An acidic protein surface interrupted by exposed hydrophobic side chains poses a two-part problem: a binder must cover the nonpolar patches while giving the neighboring carboxylates something in return for the water they lose. The site considered here, on a glycosyl hydrolase family 28-related protein from Halocatena marina, is of this kind, and the binder is a nanobody (VHH) of 118 residues. All structures and binding outcomes below come from computation, and none has been measured.

Target sequence, possibly one domain of the protein: MHESADTLFDIRDYGVTDDGEHYDTDAIQFALDDCAASGGTVYVSAGDYLSAALTVRDQTTLHVAAGATLRFVR

Starting nanobody: EVQLVESGGGLVQPGGSLRLSCTASGMIFDLIRMGWYRQAPGNQRELAATISRSGITLYADSVKGRFTISRDKNTVYLQMNSLKPEDTAVYYCHLVQRISFPDSEDYWGQGTQVTVSS

The two are predicted to dock like this:
């Protein structure tokens, strides 16, 4: 199946654990930074994620899918 | 069916350098990221370095400033400088590609031994 190139940056492709216990901060930030280089959407797929503060740059949409929980710690 | 061909490991003295390479071939669609994980005896496999399709890099704190990851098309390189005994591990090439959203797959090399010893 050969579809057109997507502008979606799925955090699952960037090494999240999605266990709600370990920080996924570096992996999510990795996806955000990759997305910002060209513009697009960071896709937070279904799962339970724990994160510290994130930096969302220009040209980036953050899309949280149904079934996804992104919990910030401070 | 993606094949990863790894090279470059070996035995070096502390302070030495090695360069690892890994070439992906076969059914390549959309490479998201390529990189290296490492596993020392008795430890879990951990990320050493990875590079995204747009060139964004991520390094483990323990190798930052000493390792440099780079990419040329389907080949990823890891330049390892100022090697320490704690860098001794099997280094596994790792690649993530998107087949068709939301389907992605990851692939692992067979591993390359790096030994840093006097």

Residues are numbered sequentially along each chain, without an antibody numbering scheme, and replacements always refer to the binder. In the starting model, CDR1 lies against the target's helical D13 and Y14 and reaches its F30. CDR2 covers the helix carrying target F30, D33 and D34, while CDR3 extends from target D13 to the strand residues L8 and Y43. Each design is made from, and compared with, the current lead, which is initially the starting nanobody.

The first design, I32V, shortens a CDR1 side chain that packs against target D13 and Y14. Variant I32V, scored against the target, shows essentially no change in predicted affinity, and the current lead stays. Valine reaches the same residues, which suggests that the extra carbon is dispensable in this background. Nearby, binder R98 gains packing and a salt bridge with target D10 but loses its hydrogen bond to the L8 backbone, and binder R33 loses contact with target F30.

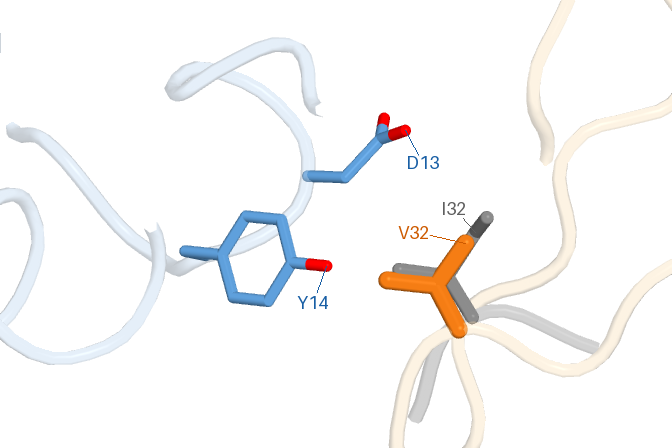
I32V beside target D13 and Y14, with the old side chain in gray, the new one in orange and target residues in blue. Each close-up shows one of several predicted models, with close polar atoms joined by dashes; the text counts only contacts that most of the models share.

R98Y/F101Y alters CDR3, where R98 forms a salt bridge with target D13 and a hydrogen bond to the backbone of target L8, and F101 packs against target L8 and Y43. Looking at R98Y/F101Y, the predicted binding verdict is strongly unfavorable. The variant cannot be placed reliably on the target, so its contacts are unknown. Removing a positive charge from an acidic patch is a plausible cause, although this design does not separate the replacements.

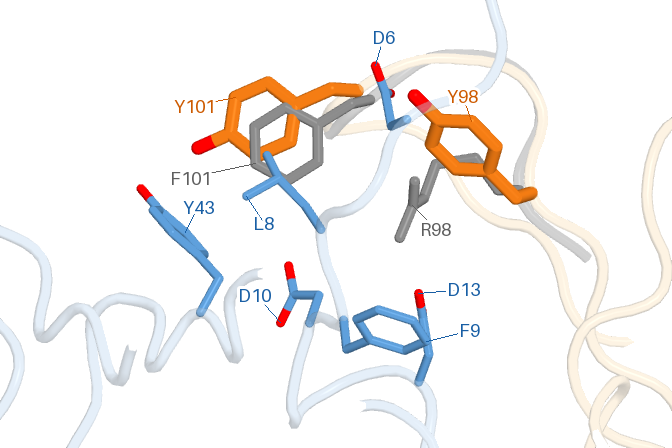
R98Y/F101Y laid onto the earlier design's pose, with target D6, L8, F9, D10, D13 and Y43.

T50W/R98H exchanges the same arginine for histidine and puts tryptophan in place of CDR2 T50, which rests against target F30. The T50W/R98H variant is predicted to lose much of its affinity, and its position on the target is uncertain. Histidine is shorter than arginine and mostly uncharged at neutral pH, while tryptophan may be too large for the space beside target F30. Either could be responsible.

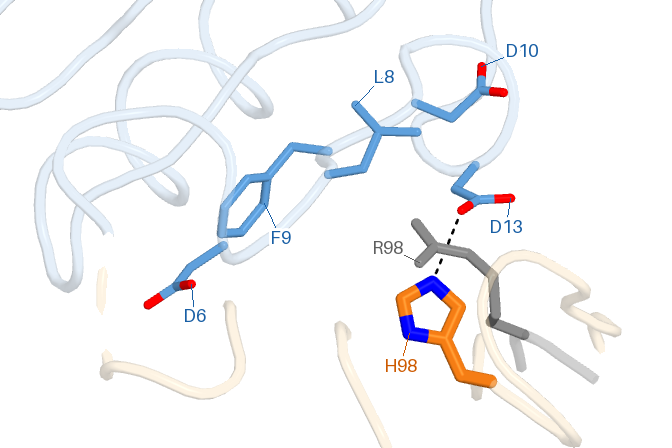
The R98H replacement with target D6, L8, F9, D10 and D13.

R98Y alone changes only the residue that bridges to target D13 and bonds to the target L8 backbone. Scored against the target, it shows a large loss in predicted affinity, with no dependable binding geometry. This replacement is therefore damaging enough without F101Y. The likely reason is that a rigid, neutral ring cannot stand in for a long, flexible cation that donates hydrogen bonds in several directions.

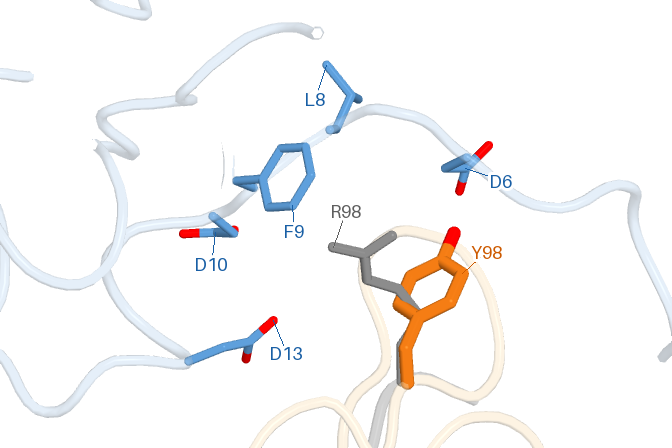
R98Y laid onto the earlier design's pose, with target D6, L8, F9, D10 and D13.

S54L replaces a CDR2 serine that hydrogen-bonds to target D34 through both its side chain and its backbone. For S54L, the computed verdict on binding is strongly unfavorable, and the model settles on no clear complex. Leucine has no hydroxyl and would place a branched hydrocarbon against the carboxylate, probably shielding it from water without supplying a partner.

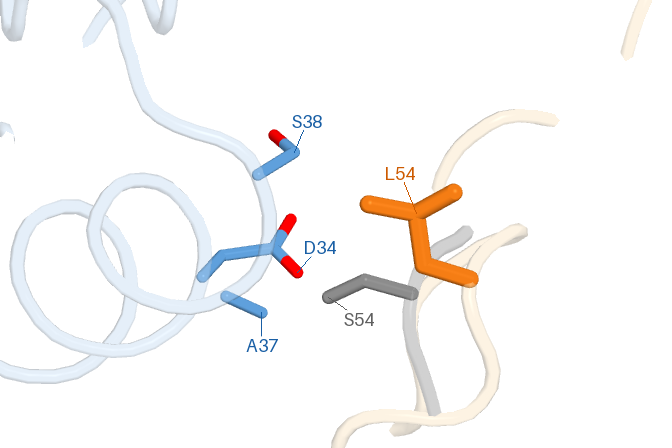
S54L with target D34, A37 and S38.

R53F changes the adjacent CDR2 residue, an arginine that only grazes target F9 and D34. The R53F variant gains predicted affinity and becomes the current lead. The phenylalanine makes no persistent contact with the target, and binder S54 loses its backbone hydrogen bond to target D34 while keeping the side-chain one. These contacts do not explain the gain, which may arise indirectly from the way the loop sits.

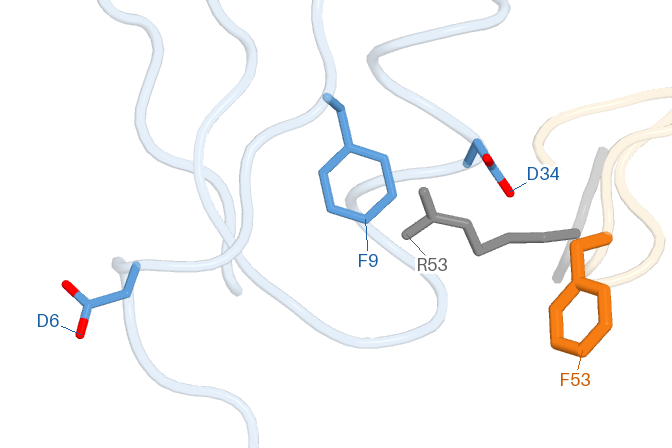
R53F with target D6, F9 and D34.

I32V is next made in the lead carrying F53, where I32 still packs against target D13 and Y14. Variant I32V now shows a large loss in predicted affinity and cannot be positioned with confidence. The same replacement is neutral in the starting nanobody, so its effect appears to depend on the residue at binder position 53. The contacts offer no mechanism for this dependence.

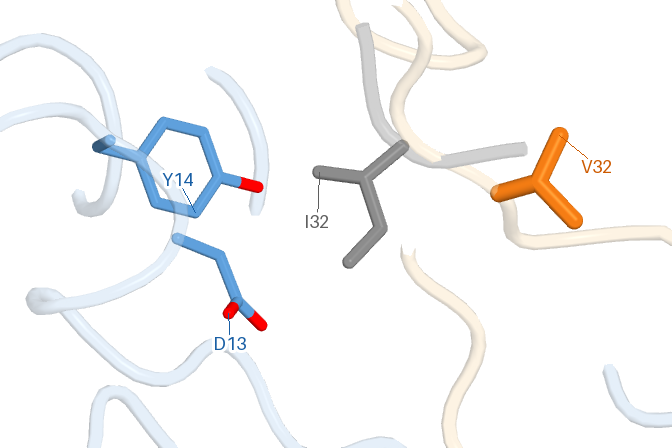
I32V in the F53 background, with target D13 and Y14.

S54L is also repeated in this background, where the serine holds target D34 through its side chain alone. The predicted binding verdict is again strongly unfavorable, with no reliable arrangement of the two proteins. Agreement across both backgrounds supports the inference that target D34 needs a small polar neighbor here, although the lost hydroxyl and the added bulk cannot be told apart.

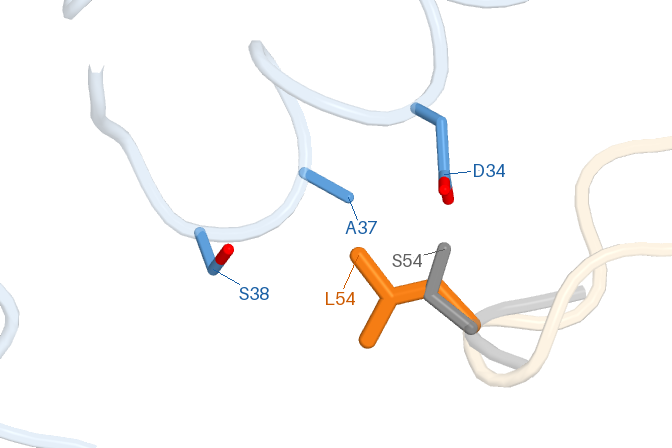
S54L laid onto the earlier design's pose, with target D34, A37 and S38.

V96L/R98A changes CDR3 residues that both meet target D13, V96 by packing and R98 through a salt bridge. The V96L/R98A variant loses a large part of its predicted affinity, and its contacts cannot be assigned. Alanine removes the arginine's charge and reach, consistent with the earlier losses involving this position, but crowding by the larger leucine may also contribute.

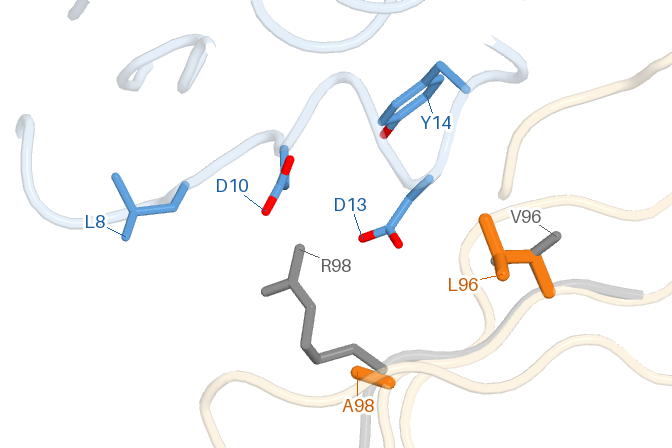
V96L/R98A laid onto the earlier design's pose, with target L8, D10, D13 and Y14.

V96Y keeps R98 and replaces only the valine lying against target D13. Variant V96Y, scored against the target, shows a large predicted loss in affinity and yields no trustworthy complex. An aromatic ring probably does not fit in this space, and it could disturb the polar contacts that binder R33, R98 and S104 make with the same aspartate.

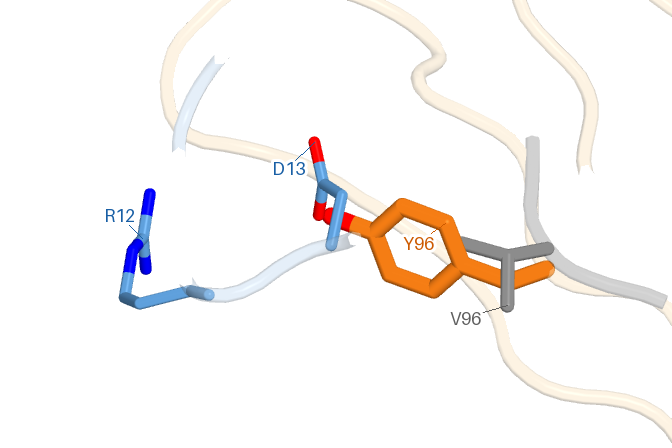
V96Y laid onto the earlier design's pose, with target R12 and D13.

F29S replaces a CDR1 phenylalanine that has no sustained contact with the target. Looking at F29S, the predicted binding verdict is favorable, and this design becomes the current lead, retaining F53. The serine also stays clear of the target, so direct contacts cannot account for the improvement. An effect on the shape of CDR1, which presents binder I32 and R33, is one possibility.

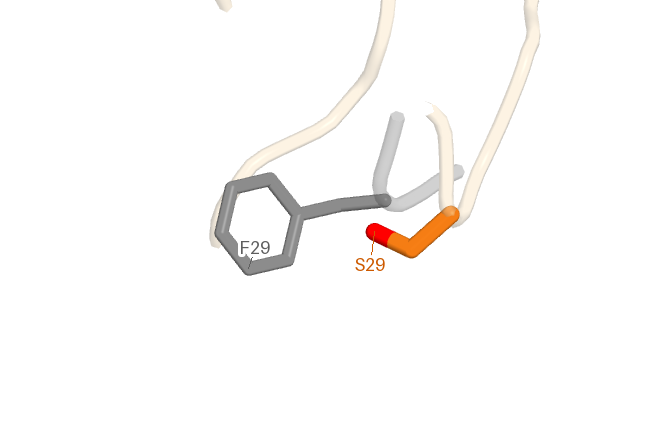
F29S, with no target residue close enough to be drawn.

I56A/I99V trims CDR2 I56, which packs against target F30, D33 and D34, and CDR3 I99, which makes no regular contact. The I56A/I99V variant approximately keeps its predicted affinity and is not carried forward. Alanine still touches the same target residues and V99 remains outside the interface, while binder V96 loses its packing against target D13. The part of residue 56 nearest the backbone may supply most of the useful contact.

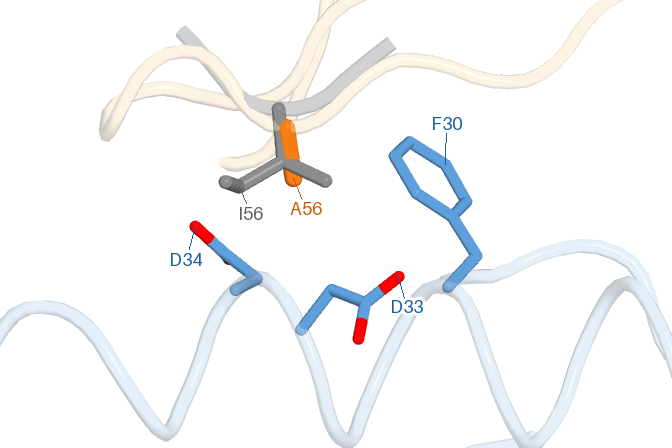
The I56A replacement with target F30, D33 and D34.

I56A/Q97E combines the same truncation over target F30, D33 and D34 with replacement of a CDR3 glutamine that does not engage the target. Scored against the target, it shows little or no change in predicted affinity, and the current lead is retained. A56 preserves the packing, and E97 makes no lasting contact, which may be why the added negative charge is tolerated. Binder D30 gains a hydrogen bond to the backbone of target M1, and binder F53 and F101 gain packing against target H2 and D10, respectively, without a net benefit.

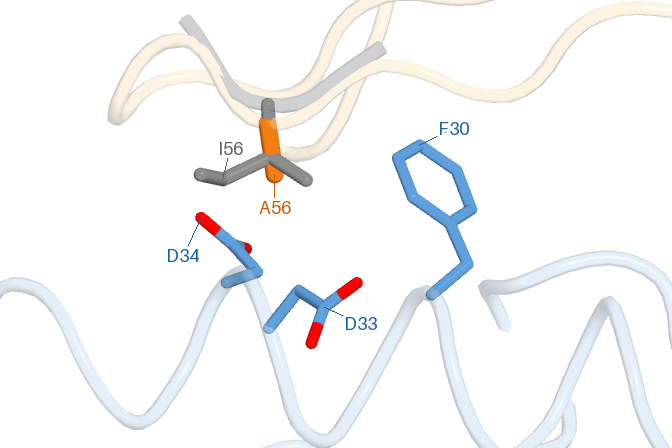
I56A from the I56A/Q97E design, with target F30, D33 and D34.

F101Y adds a hydroxyl to the CDR3 ring that lies against target L8 and Y43. For F101Y, the computed binding verdict is neutral, and phenylalanine stays in the current lead. Tyrosine keeps the contact with target L8 but not with Y43, suggesting that either ring serves here. This also fits the view that R98Y drives the loss seen with R98Y/F101Y, although the backgrounds differ.

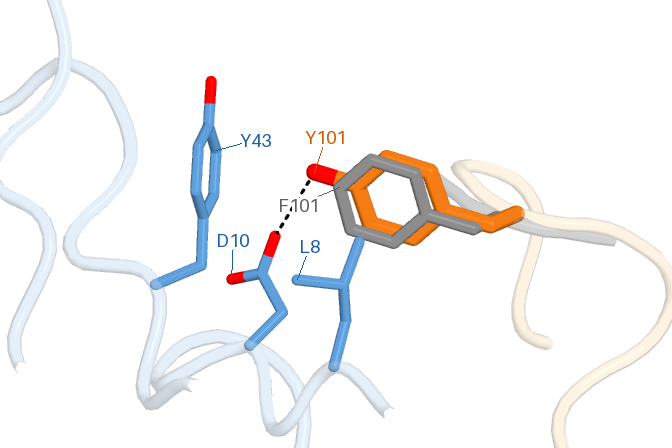
F101Y with target L8, D10 and Y43.

I32V/F53S shortens the isoleucine against target D13 and Y14 and replaces the CDR2 phenylalanine, which has no stable target contact. The I32V/F53S variant gains predicted affinity and becomes the current lead, with S29 carried along. V32 packs as the isoleucine does, and S53 remains off the target. Binder R98 gives up its salt bridge with target D13 and gains a hydrogen bond to target Y14, so its value apparently does not rest on that particular ion pair. Neither replacement can be credited alone, but valine at 32 is now compatible with arginine or serine at 53 and costly only alongside phenylalanine, which suggests that the positions are coupled.

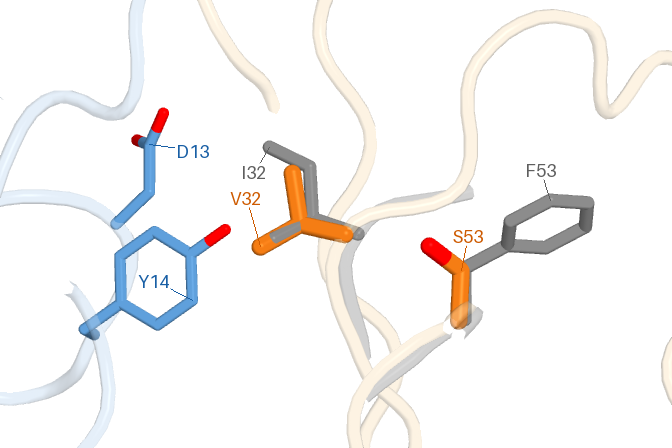
I32V/F53S with target D13 and Y14.

S52G/L58K alters CDR2, where S52 packs against target F30 and D34 and hydrogen-bonds to D34, and L58 packs against target D26 and F30. Variant S52G/L58K shows a large loss in predicted affinity, and its placement is too uncertain to describe. Glycine removes a hydroxyl and may loosen the loop, while lysine, though complementary in charge to target D26, probably covers F30 less well than leucine. Their separate costs are unknown.

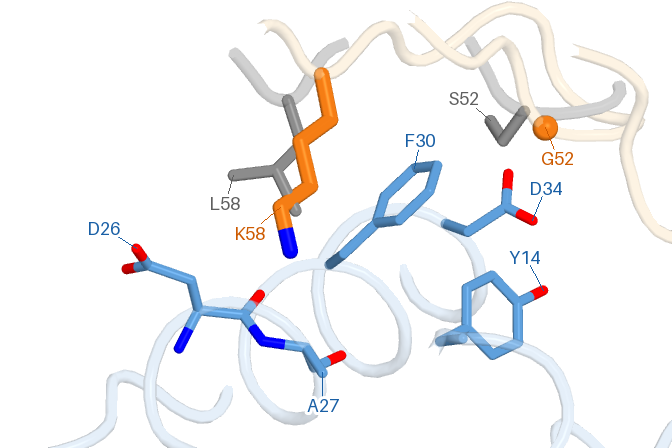
S52G/L58K with target Y14, D26, A27, F30 and D34.

R33T/I51L replaces CDR1 R33, which hydrogen-bonds to the backbone of target D13 and packs against Y14 and F30, together with CDR2 I51, which only brushes target F30. Looking at R33T/I51L, the predicted verdict is strongly unfavorable, and no convincing complex emerges. Threonine is probably too short to span both target helices as arginine does, although an effect of I51L on the CDR2 structure is not excluded.

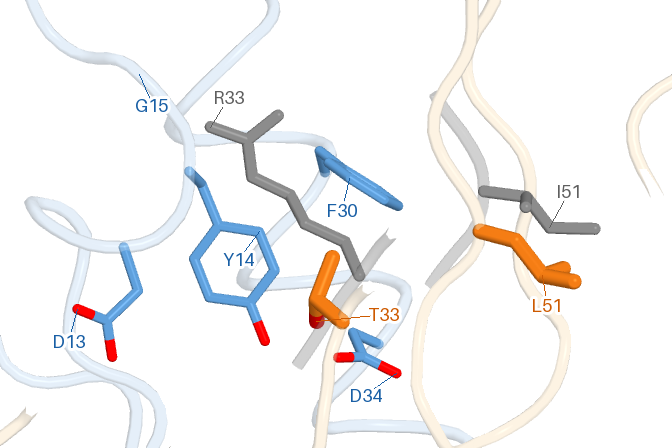
R33T/I51L with target D13, Y14, G15, F30 and D34.

I56R introduces a positive charge where isoleucine packs against target F30, D33 and D34. The I56R variant is predicted to lose much of its affinity and has no well-defined binding geometry. Because alanine is tolerated here in the paired designs, lost isoleucine packing is an unlikely explanation. More probably, the long, charged side chain cannot be accommodated, despite the nearby aspartates.

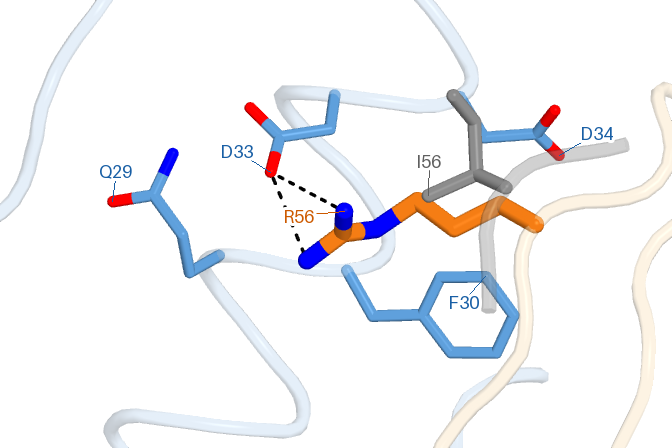
I56R with target Q29, F30, D33 and D34.

The best design overall is F29S/I32V/R53S, with position 53 reached by way of phenylalanine. It is predicted to bind far better than the starting nanobody, and its modelled interface is well defined.

Final nanobody: EVQLVESGGGLVQPGGSLRLSCTASGMISDLVRMGWYRQAPGNQRELAATISSSGITLYADSVKGRFTISRDKNTVYLQMNSLKPEDTAVYYCHLVQRISFPDSEDYWGQGTQVTVSS

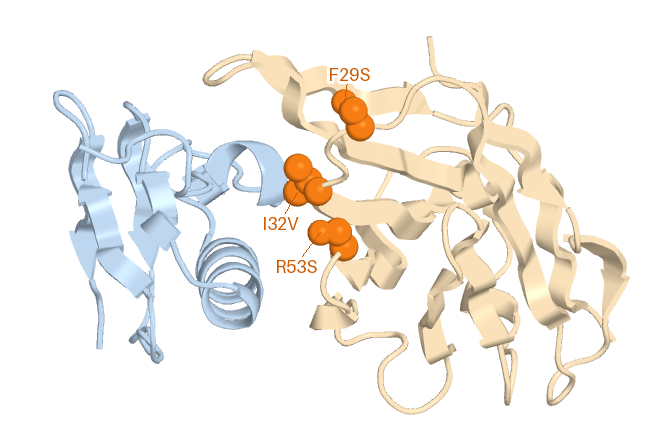
The whole final complex, with the target in pale blue, the binder in pale orange and the side chains that differ from the start as orange spheres.

For this target, the predictions favor long, positively charged donors at the patch around target D13 and Y14. Binder R98, which in the final model touches target T7 and hydrogen-bonds to Y14 and the L8 backbone, has the firmest support, whereas the case for R33 rests on its contacts and a paired replacement. Compact aliphatic residues at binder 32 and 96 and the hydrogen-bonding S104 complete this patch. Target D34 is best served by small hydroxyl side chains at binder 52 and 54, and target F30 by uncharged packing from T50, L58 and isoleucine or alanine at 56. Phenylalanine or tyrosine at 101 covers target L8. Binder framework D61 lies near the like-charged target D26, a possible liability that remains untested.

The predictions disfavor replacing R98, placing leucine at 54, tyrosine at 96 or arginine at 56, and combining V32 with F53. Every predicted gain involves position 29 or 53, both serine in the final design and neither in steady contact with the target. The models thus favor preserving the chemistry of the central contacts while varying the loop residues around them, and reassessing each replacement whenever its background changes.